Q: The target is an HTH arsR-type domain-containing protein from Bacteroidota, with this sequence: MVHTASFNNSIGFDEDLKIASSILRALAHPLRFKILNFINENDSVNVYSIYSVLNLDQSITSQQLRILREAGVVYTKRKGKEIFYSLQISQLKKIAEILSYFEKT

The starting nanobody, numbered sequentially along its chain, is: QVQLQESGGGLVQAGGSLRLSCTTSGLTFSINIISWFRQAPGEEREFVGAIATGGSYTDYADSVKGRFTISRDNAKNTFYLQMNSLKTEDTAVYYCAAYILRVSRRISFEAYWGQGTQVTVSS

Here is the predicted structure of the unmutated complex.
Amino acid sequence: MVHTASFNNSIGFDEDLKIASSILRALAHPLRFKILNFINENDSVNVYSIYSVLNLDQSITSQQLRILREAGVVYTKRKGKEIFYSLQISQLKKIAEILSYFEKT
Amino acid sequence: QVQLQESGGGLVQAGGSLRLSCTTSGLTFSINIISWFRQAPGEEREFVGAIATGGSYTDYADSVKGRFTISRDNAKNTFYLQMNSLKTEDTAVYYCAAYILRVSRRISFEAYWGQGTQVTVSS
């Protein structure tokens, strides 16, 4: 083992690890991954577009979107009476950087 | 190129154990989620479980919780499905799949499948 853990941890790094764990749990589901891809391809979409285009159950789709929003991988904006979902790009980039670090060690 | 190959399938008596392997290559510095699925004759593919690249998160279908465990080796290129207390209804072709988030100039979500390995549980 080449690396020795420091007991004098950075608060920012510890918080990053907690966020990464939460996001990984949200991404570790094939249906959530499919939904994220659909949002990525369309920039901003409402729930109807997601379940109708992907031929998914509405209540399951809403449940998966709630999980993704709570993990911080998507965010919402109200446009009139509708709620639209978009990717949280900064969080996805941050997690990719953290995982790249651990894969090299 | 991402490649996956399953191994370790075979015939086992009910109540027995079996360990499947999924050997991966071509995984990048993106988020990688390795999932196991199974398909019995005449049925749709059924989710069995998943593990994230770091190994800190696993998830299992209710039908296999407490009996099946997903893990990875120290080299981080082989993933295992440990199947204990096997039942005849666990008979299926088992597939591993990789779900990959690539983050570069643009973001992409990709999925890759292995060829499958047969597991047969006799009574």
């Amino acid at each position: 083992m080449v690396h020795t853990a420091s007991f004098n941890n950075s608060i920012g790094f510890d918080e990053d690890l907690k966020i990464a764990s939460s996001i990984l749990r949200a991404l570790a589901h094939p249906l959530r991954f499919k939904i994220l891809n659909f949002i990525n391809e369309n920039d901003s979409v409402n729930v109807y577009s997601i379940y109708s285009v992907l031929n998914l159950d509405q209540s399951i789709t809403s449940q998966q979107l709630r999980i993704l929003r709570e993990a911080g991988v998507v965010y919402t904006k109200r446009k009139g009476k509708e709620i639209f979902y978009s990717l949280q790009i900064s969080q996805l980039k941050k997690i990719a950087e953290i995982l790249s670090y651990f894969e090299k060690t | 190129q991402v490649q996956l190959q399953e191994s370790g399938g075979g015939l086992v008596q009910a109540g027995g154990s079996l360990r499947l392997s999924c050997t991966t290559s071509g995984l990048t510095f993106s988020i990688n989620i390795i999932s196991w699925f199974r398909q019995a004759p005449g049925e749709e593919r059924e989710f069995v479980g998943a593990i994230a690249t770091g190994g800190s998160y696993t998830d299992y279908a209710d039908s296999v919780k407490g009996r099946f465990t997903i893990s990875r080796d120290n080299a981080k290129n082989t993933f295992y499905l440990q199947m204990n207390s096997l039942k005849t209804e666990d008979t299926a072709v088992y597939y591993c799949a990789a779900y990959i988030l690539r983050v570069s100039r643009r973001i992409s979500f990709e999925a890759y499948w292995g060829q499958g390995t047969q597991v047969t549980v006799s009574s």

A: Every structure and binding outcome here is computed rather than measured.

Q: F109Q/E110F, in the binder's CDR3, would impair recognition of the target. True?

A: True, recognition is predicted to suffer. Binder F109 lies against target F33, L36, N37, N40 and L87, while E110 only grazes F33. The variant cannot be placed reliably. Losing the well-embedded ring is the likelier cause, though the two changes aren't separated.

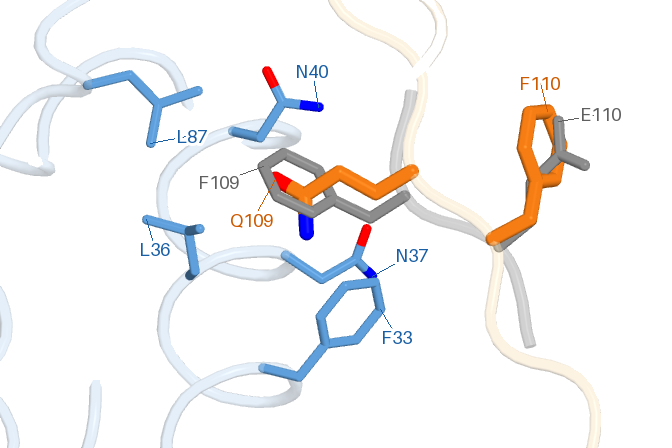
F109Q/E110F near target F33, L36, N37, N40 and L87, with old side chains gray, new ones orange and target residues blue. The close-ups each come from a single predicted structure, whose polar contacts are dashed; the text goes by what most predictions agree on, which may be fewer bonds.

Q: Does I33R, in CDR1, increase binding, decrease it or leave it unchanged?

A: Predicted binding decreases. Binder I33 rests against target L27, and with arginine no dependable binding mode emerges. A long, charged side chain probably suits that nonpolar contact poorly.

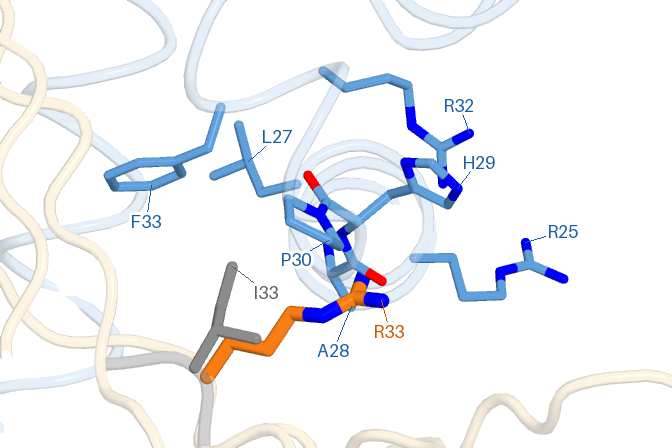
I33R laid onto the earlier pose, near target L27, A28 and R32.

Q: Does the opposite charge, I33E, do anything to binding?

A: Yes, it is predicted to weaken it, again leaving the docking uncertain. Since both charges fare worse, the neighbourhood of target L27 seems to prefer a hydrophobic partner.

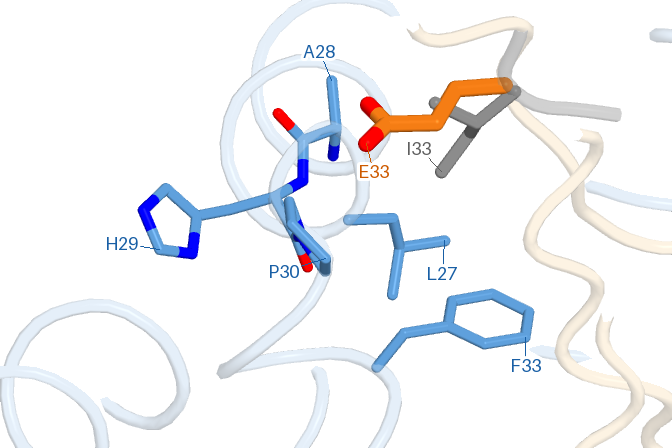
I33E laid onto the earlier pose, near target L27, A28 and F33.

Q: What would L101D, in CDR3, do to complex formation?

A: Complex formation is predicted to be disfavoured, with no reliable arrangement of the pair. Binder L101 only brushes target L92, so lost contact explains little. Putting a carboxylate near a greasy surface may be the real cost.

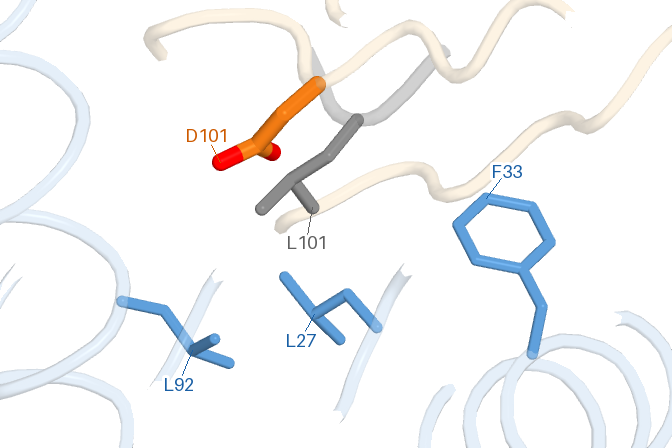
L101D near target L27, F33 and L92.

Q: S108Y, also in CDR3, would impair recognition. True?

A: Not true; predicted recognition stays about steady. Binder S108 hardly reaches target N40, and tyrosine finds no lasting partner, so its bulk appears to go unused. The starting design remains the current lead.

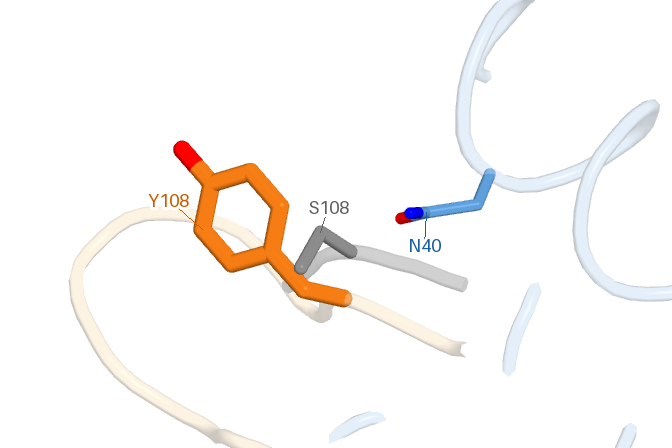
S108Y beside target N40.

Q: How would you classify the effect of I33V/Y57R, in CDR1 and CDR2?

A: Essentially unchanged, by prediction, so neither change is kept. Binder residue 33 moves from target L27 to L24, and residue 57 leaves target R25 for F13 and L17. Binder Y99 also picks up target A28. Valine preserves the hydrophobic character at 33, which may be why it is tolerated in this pair.

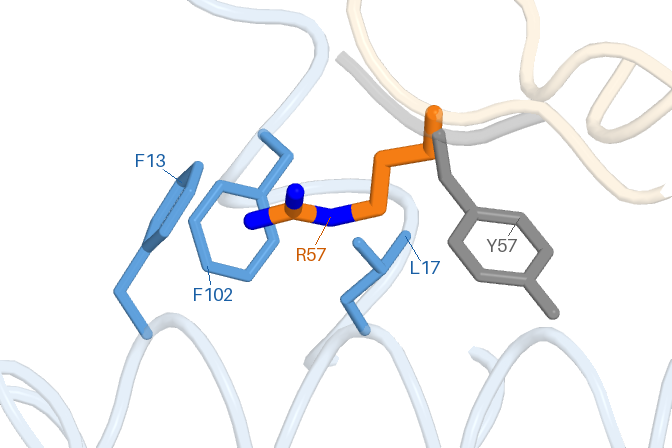
Y57R near target F13, L17 and F102, with the old binder laid onto the new pose.

Q: Does Y99L/V103P, in CDR3, make any difference to binding?

A: Yes, it is predicted to strengthen it, and this becomes the current lead. Binder Y99 meets target P30 and F33, whereas leucine also reaches A28 and H29. At binder 103, proline keeps valine's contact with target A96 but drops K93.

The nanobody also settles differently: its F37 meets target H29, its A111 meets P30, and its R106 hydrogen-bonds to the backbone of N40. The smaller leucine may allow a closer fit, and proline may stiffen the loop, but neither can take sole credit.

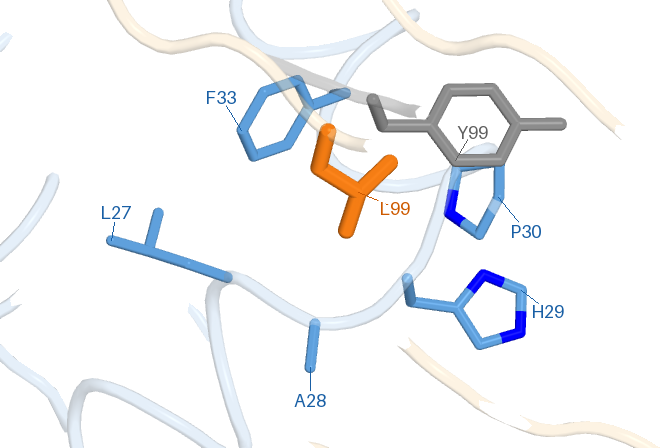
Y99L near target A28, H29, P30 and F33.

Q: What is the outlook for the complex with S35T/L99S, in CDR1 and CDR3?

A: Complex formation is predicted to be largely unaffected, and the current lead stays. Binder T35 keeps serine's hydrogen bond to the backbone of target A28 and adds nonpolar contact there. Binder S99 gives up target A28, H29 and P30, retaining only F33. Threonine's extra methyl might offset that loss, or leucine may simply be dispensable here.

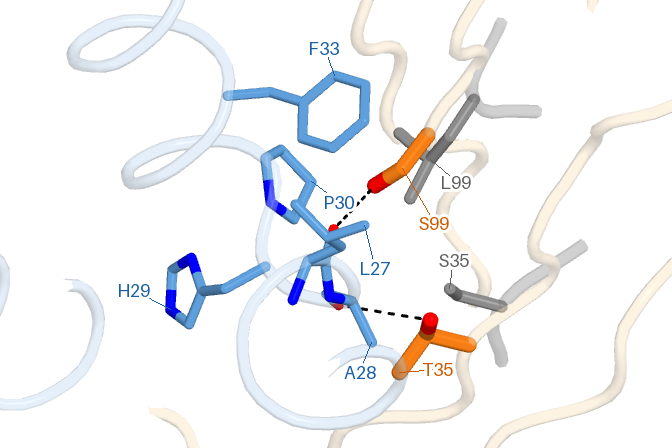
S35T/L99S near target A28, H29, P30 and F33.

Q: T53R/Y57L, both in CDR2, would impair recognition. True?

A: Not true; predicted recognition improves greatly, making this the current lead. In the previous lead, binder T53 has no consistent contact and Y57 lies against target L17 and A20. Now L57 fits against A20, S21 and L24 on that helix, a plausible home for an aliphatic side chain. Binder R53 forms a backbone-to-backbone hydrogen bond with target L99. That bond doesn't use arginine's charge, and each change's share of the gain is unknown.

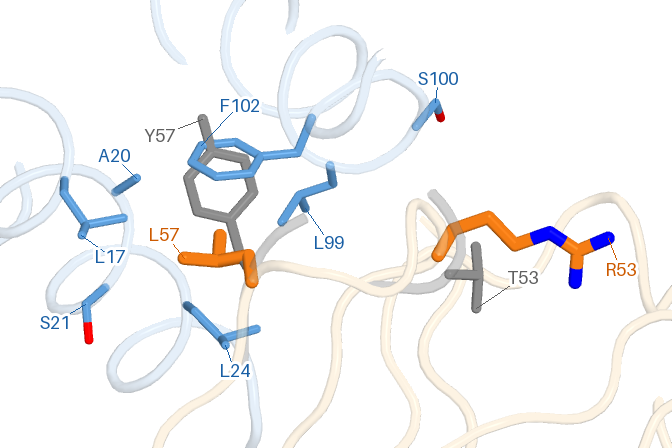
T53R/Y57L near target A20, S21, L24 and L99.

Q: With N32M/S35M, in CDR1, is binding increased, decreased or unchanged?

A: Sharply decreased, in the prediction, and the binder has no convincing placement. Binder N32 only skims target A96, L99 and S100, but S35 hydrogen-bonds to the backbone of target A28. Methionine has no hydroxyl for that bond and needs more room, although either change could be responsible.

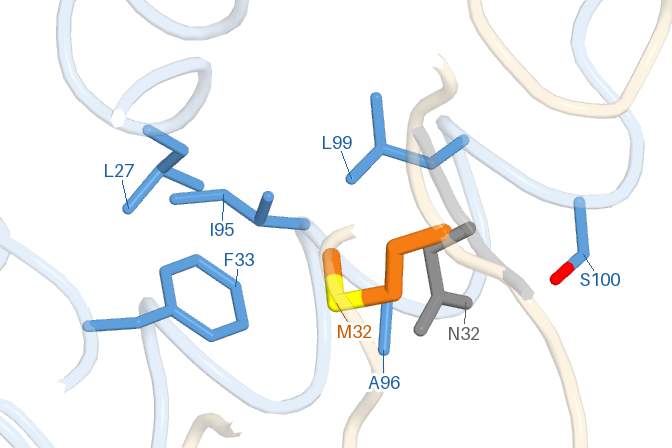
N32M laid onto the earlier pose, near target A96, L99 and S100.

Q: Does F109Y do anything to binding at all?

A: Yes, it is predicted to weaken it severely. In the current lead, binder F109 nestles among target F33, L36, N37, N40, L87 and L92. Tyrosine adds just a hydroxyl, yet no trustworthy complex results. The pocket probably lacks the space or a polar partner for that group.

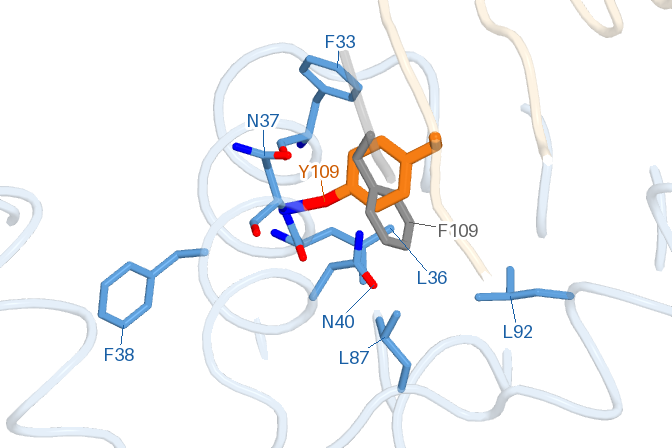
F109Y among target F33, L36, N37, N40, L87 and L92.

Q: How would S35Y/L99V affect complex formation?

A: It is predicted to be strongly disfavoured. Binder Y35 trades serine's bond to the backbone of target A28 for one to L24, and leans on both residues. Binder V99 loses target A28, H29 and P30 and scarcely reaches F33.

The nanobody shifts. Its I107 gains target K93, but A50 loses target L24, and A52 and G54 lose target L99. Since a small serine at binder 99 is tolerated alongside T35, the bulky tyrosine is a reasonable suspect, though valine's branching could also matter.

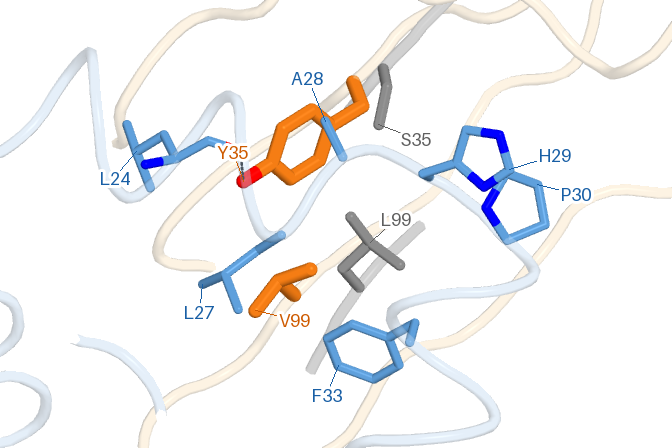
S35Y/L99V near target L24, A28, P30 and F33.

Q: F109D would impair recognition. True?

A: True, predicted recognition is badly impaired, and the docking becomes unreliable. Aspartate removes the binder's ring from the pocket lined by target F33, L36, L87 and L92. It would likely leave a cavity while burying a charge.

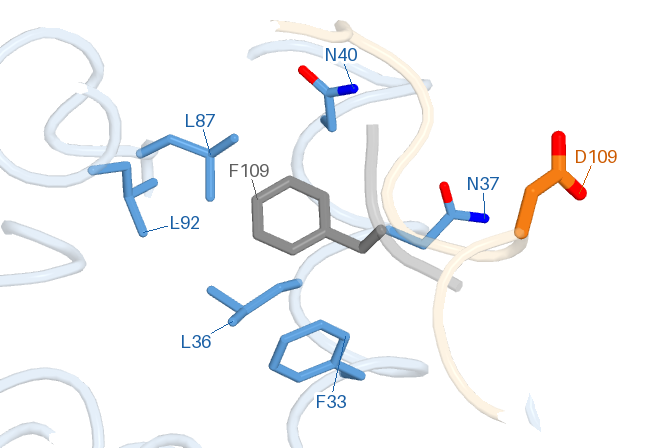
F109D laid onto the earlier pose, near target F33, L36, L87 and L92.

Q: Which way does binding go with A52L, in CDR2?

A: Predicted binding increases, and this becomes the current lead. Binder A52 touches only target L99, while leucine spans L24, L99 and F102, apparently filling spare room in a hydrophobic patch.

Elsewhere, binder I31 gains target A96 and L99, and E44 gains target I60. Binder I33 loses target L99, G54 loses its backbone bond to that residue, and P103 loses target K93.

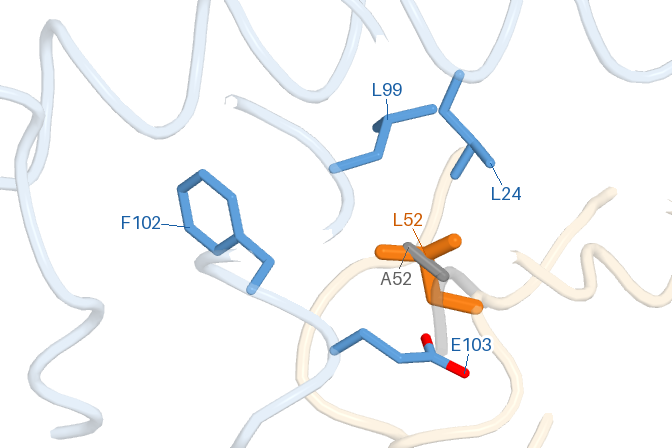
A52L near target L24, L99, F102 and E103.

Q: Does L52F change binding?

A: Yes, it is predicted to weaken it greatly. Binder F52 keeps target L24 and L99 but loses F102. Although binder I107 gains target I89, E44 loses I60, F47 loses R25, and G54 loses its backbone hydrogen bond to E103. The rigid ring seems too large for the space leucine fills.

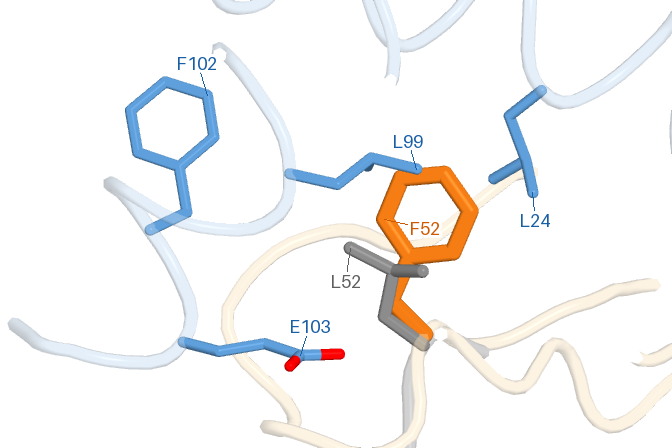
L52F near target L24, L99, F102 and E103.

Q: What would S30G/L52I, in CDR1 and CDR2, do to complex formation?

A: It is predicted to be favoured, so this is now the current lead. Binder residue 30 only grazes target E103, whether serine or glycine. Binder I52 keeps target L99 and F102 and exchanges L24 for E103.

Binder R53 gains a salt bridge with target E103, while G54 loses its bond to that residue and E44 loses target I60. The charge pair may explain the gain, but it could stem from isoleucine's shape, glycine's flexibility or both.

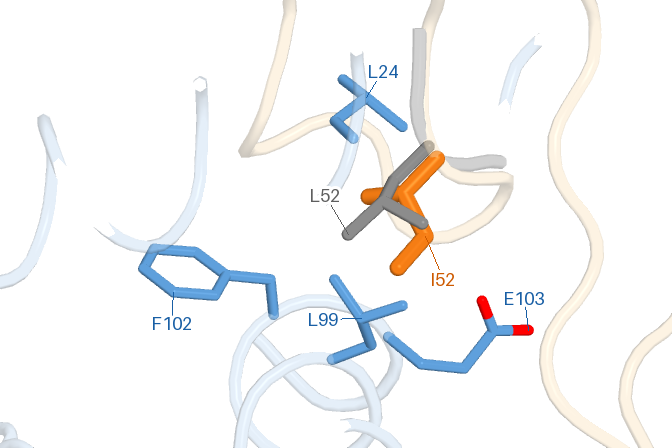
L52I near target L24, L99, F102 and E103.

Q: F109L would impair recognition. True?

A: True, recognition is predicted to fall steeply. Binder L109 still meets target F33, L36, N37 and N40, but no longer L87 or L92. New contacts from binder L101 to target A96 and from I107 to K93 don't compensate. Being hydrophobic seems insufficient here without phenylalanine's reach.

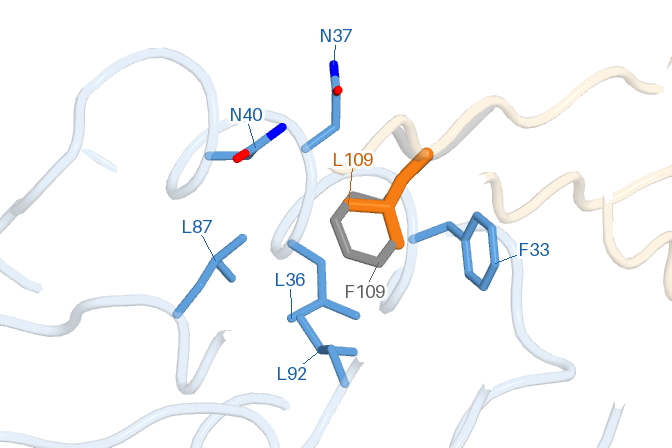
F109L among target F33, L36, N37, N40, L87 and L92.

Q: How would you classify S56Y/L99I, in CDR2 and CDR3?

A: As a large predicted decrease in binding. Binder S56 hydrogen-bonds to target T105 and the backbone of F102, whereas tyrosine merely rests against F102. Binder I99 holds none of leucine's contacts with target A28, H29, P30 and F33.

Binder S35 also loses its bond to target A28, I33 loses A28, and L57 loses A20. Binder F37, R45 and D59 make new contacts with target A28, P30 and S21, respectively, without rescuing the variant. Lost hydrogen bonds and branching near the backbone at binder 99 could both contribute.

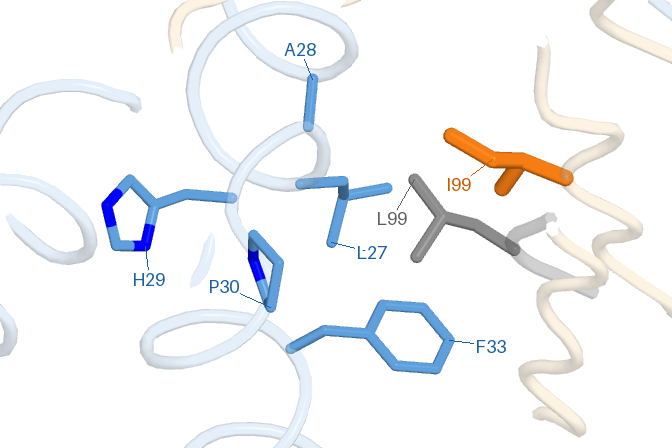
L99I near target A28, H29, P30 and F33.

Q: Which design is best overall?

A: The one carrying S30G/A52I/T53R/Y57L/Y99L/V103P. Its interface is confidently modelled, and it is predicted to bind far better than the start: QVQLQESGGGLVQAGGSLRLSCTTSGLTFGINIISWFRQAPGEEREFVGAIIRGGSLTDYADSVKGRFTISRDNAKNTFYLQMNSLKTEDTAVYYCAALILRPSRRISFEAYWGQGTQVTVSS

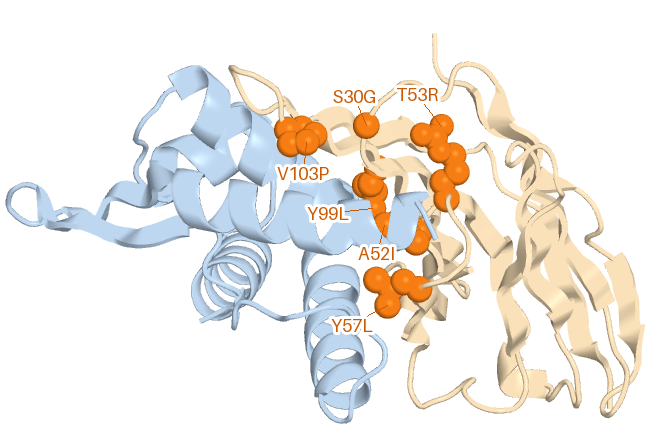
The final complex, with the target pale blue, the binder pale orange and side chains that differ from the start as orange spheres.

Q: What does this target want from a binder?

A: The predictions favour phenylalanine at binder 109, filling the pocket around target F33, L36, L87 and L92. Tyrosine, leucine and aspartate each do far worse. Nearby, binder R106 and I107 hydrogen-bond with target N40.

They also favour medium-sized aliphatic side chains: leucine or isoleucine at binder 52 against target L99 and F102, leucine at 57 against target A20, S21 and L24, and leucine at binder 99 across target A28 to P30 and F33. Support for the last two comes from paired changes, and serine at 99 is tolerated with T35.

Polar contacts complete the modelled interface. A small hydroxyl side chain at binder 35 bonds to the backbone of target A28, and S56 bonds to target F102 and T105. Binder R53 and D59 form salt bridges with target E103 and R25, respectively.

The predictions argue against charge at binder 33, aspartate at 101 and phenylalanine at 52. Bulky residues at binder 35 or 56, and valine or isoleucine at 99, also look risky, though each appears only alongside another change.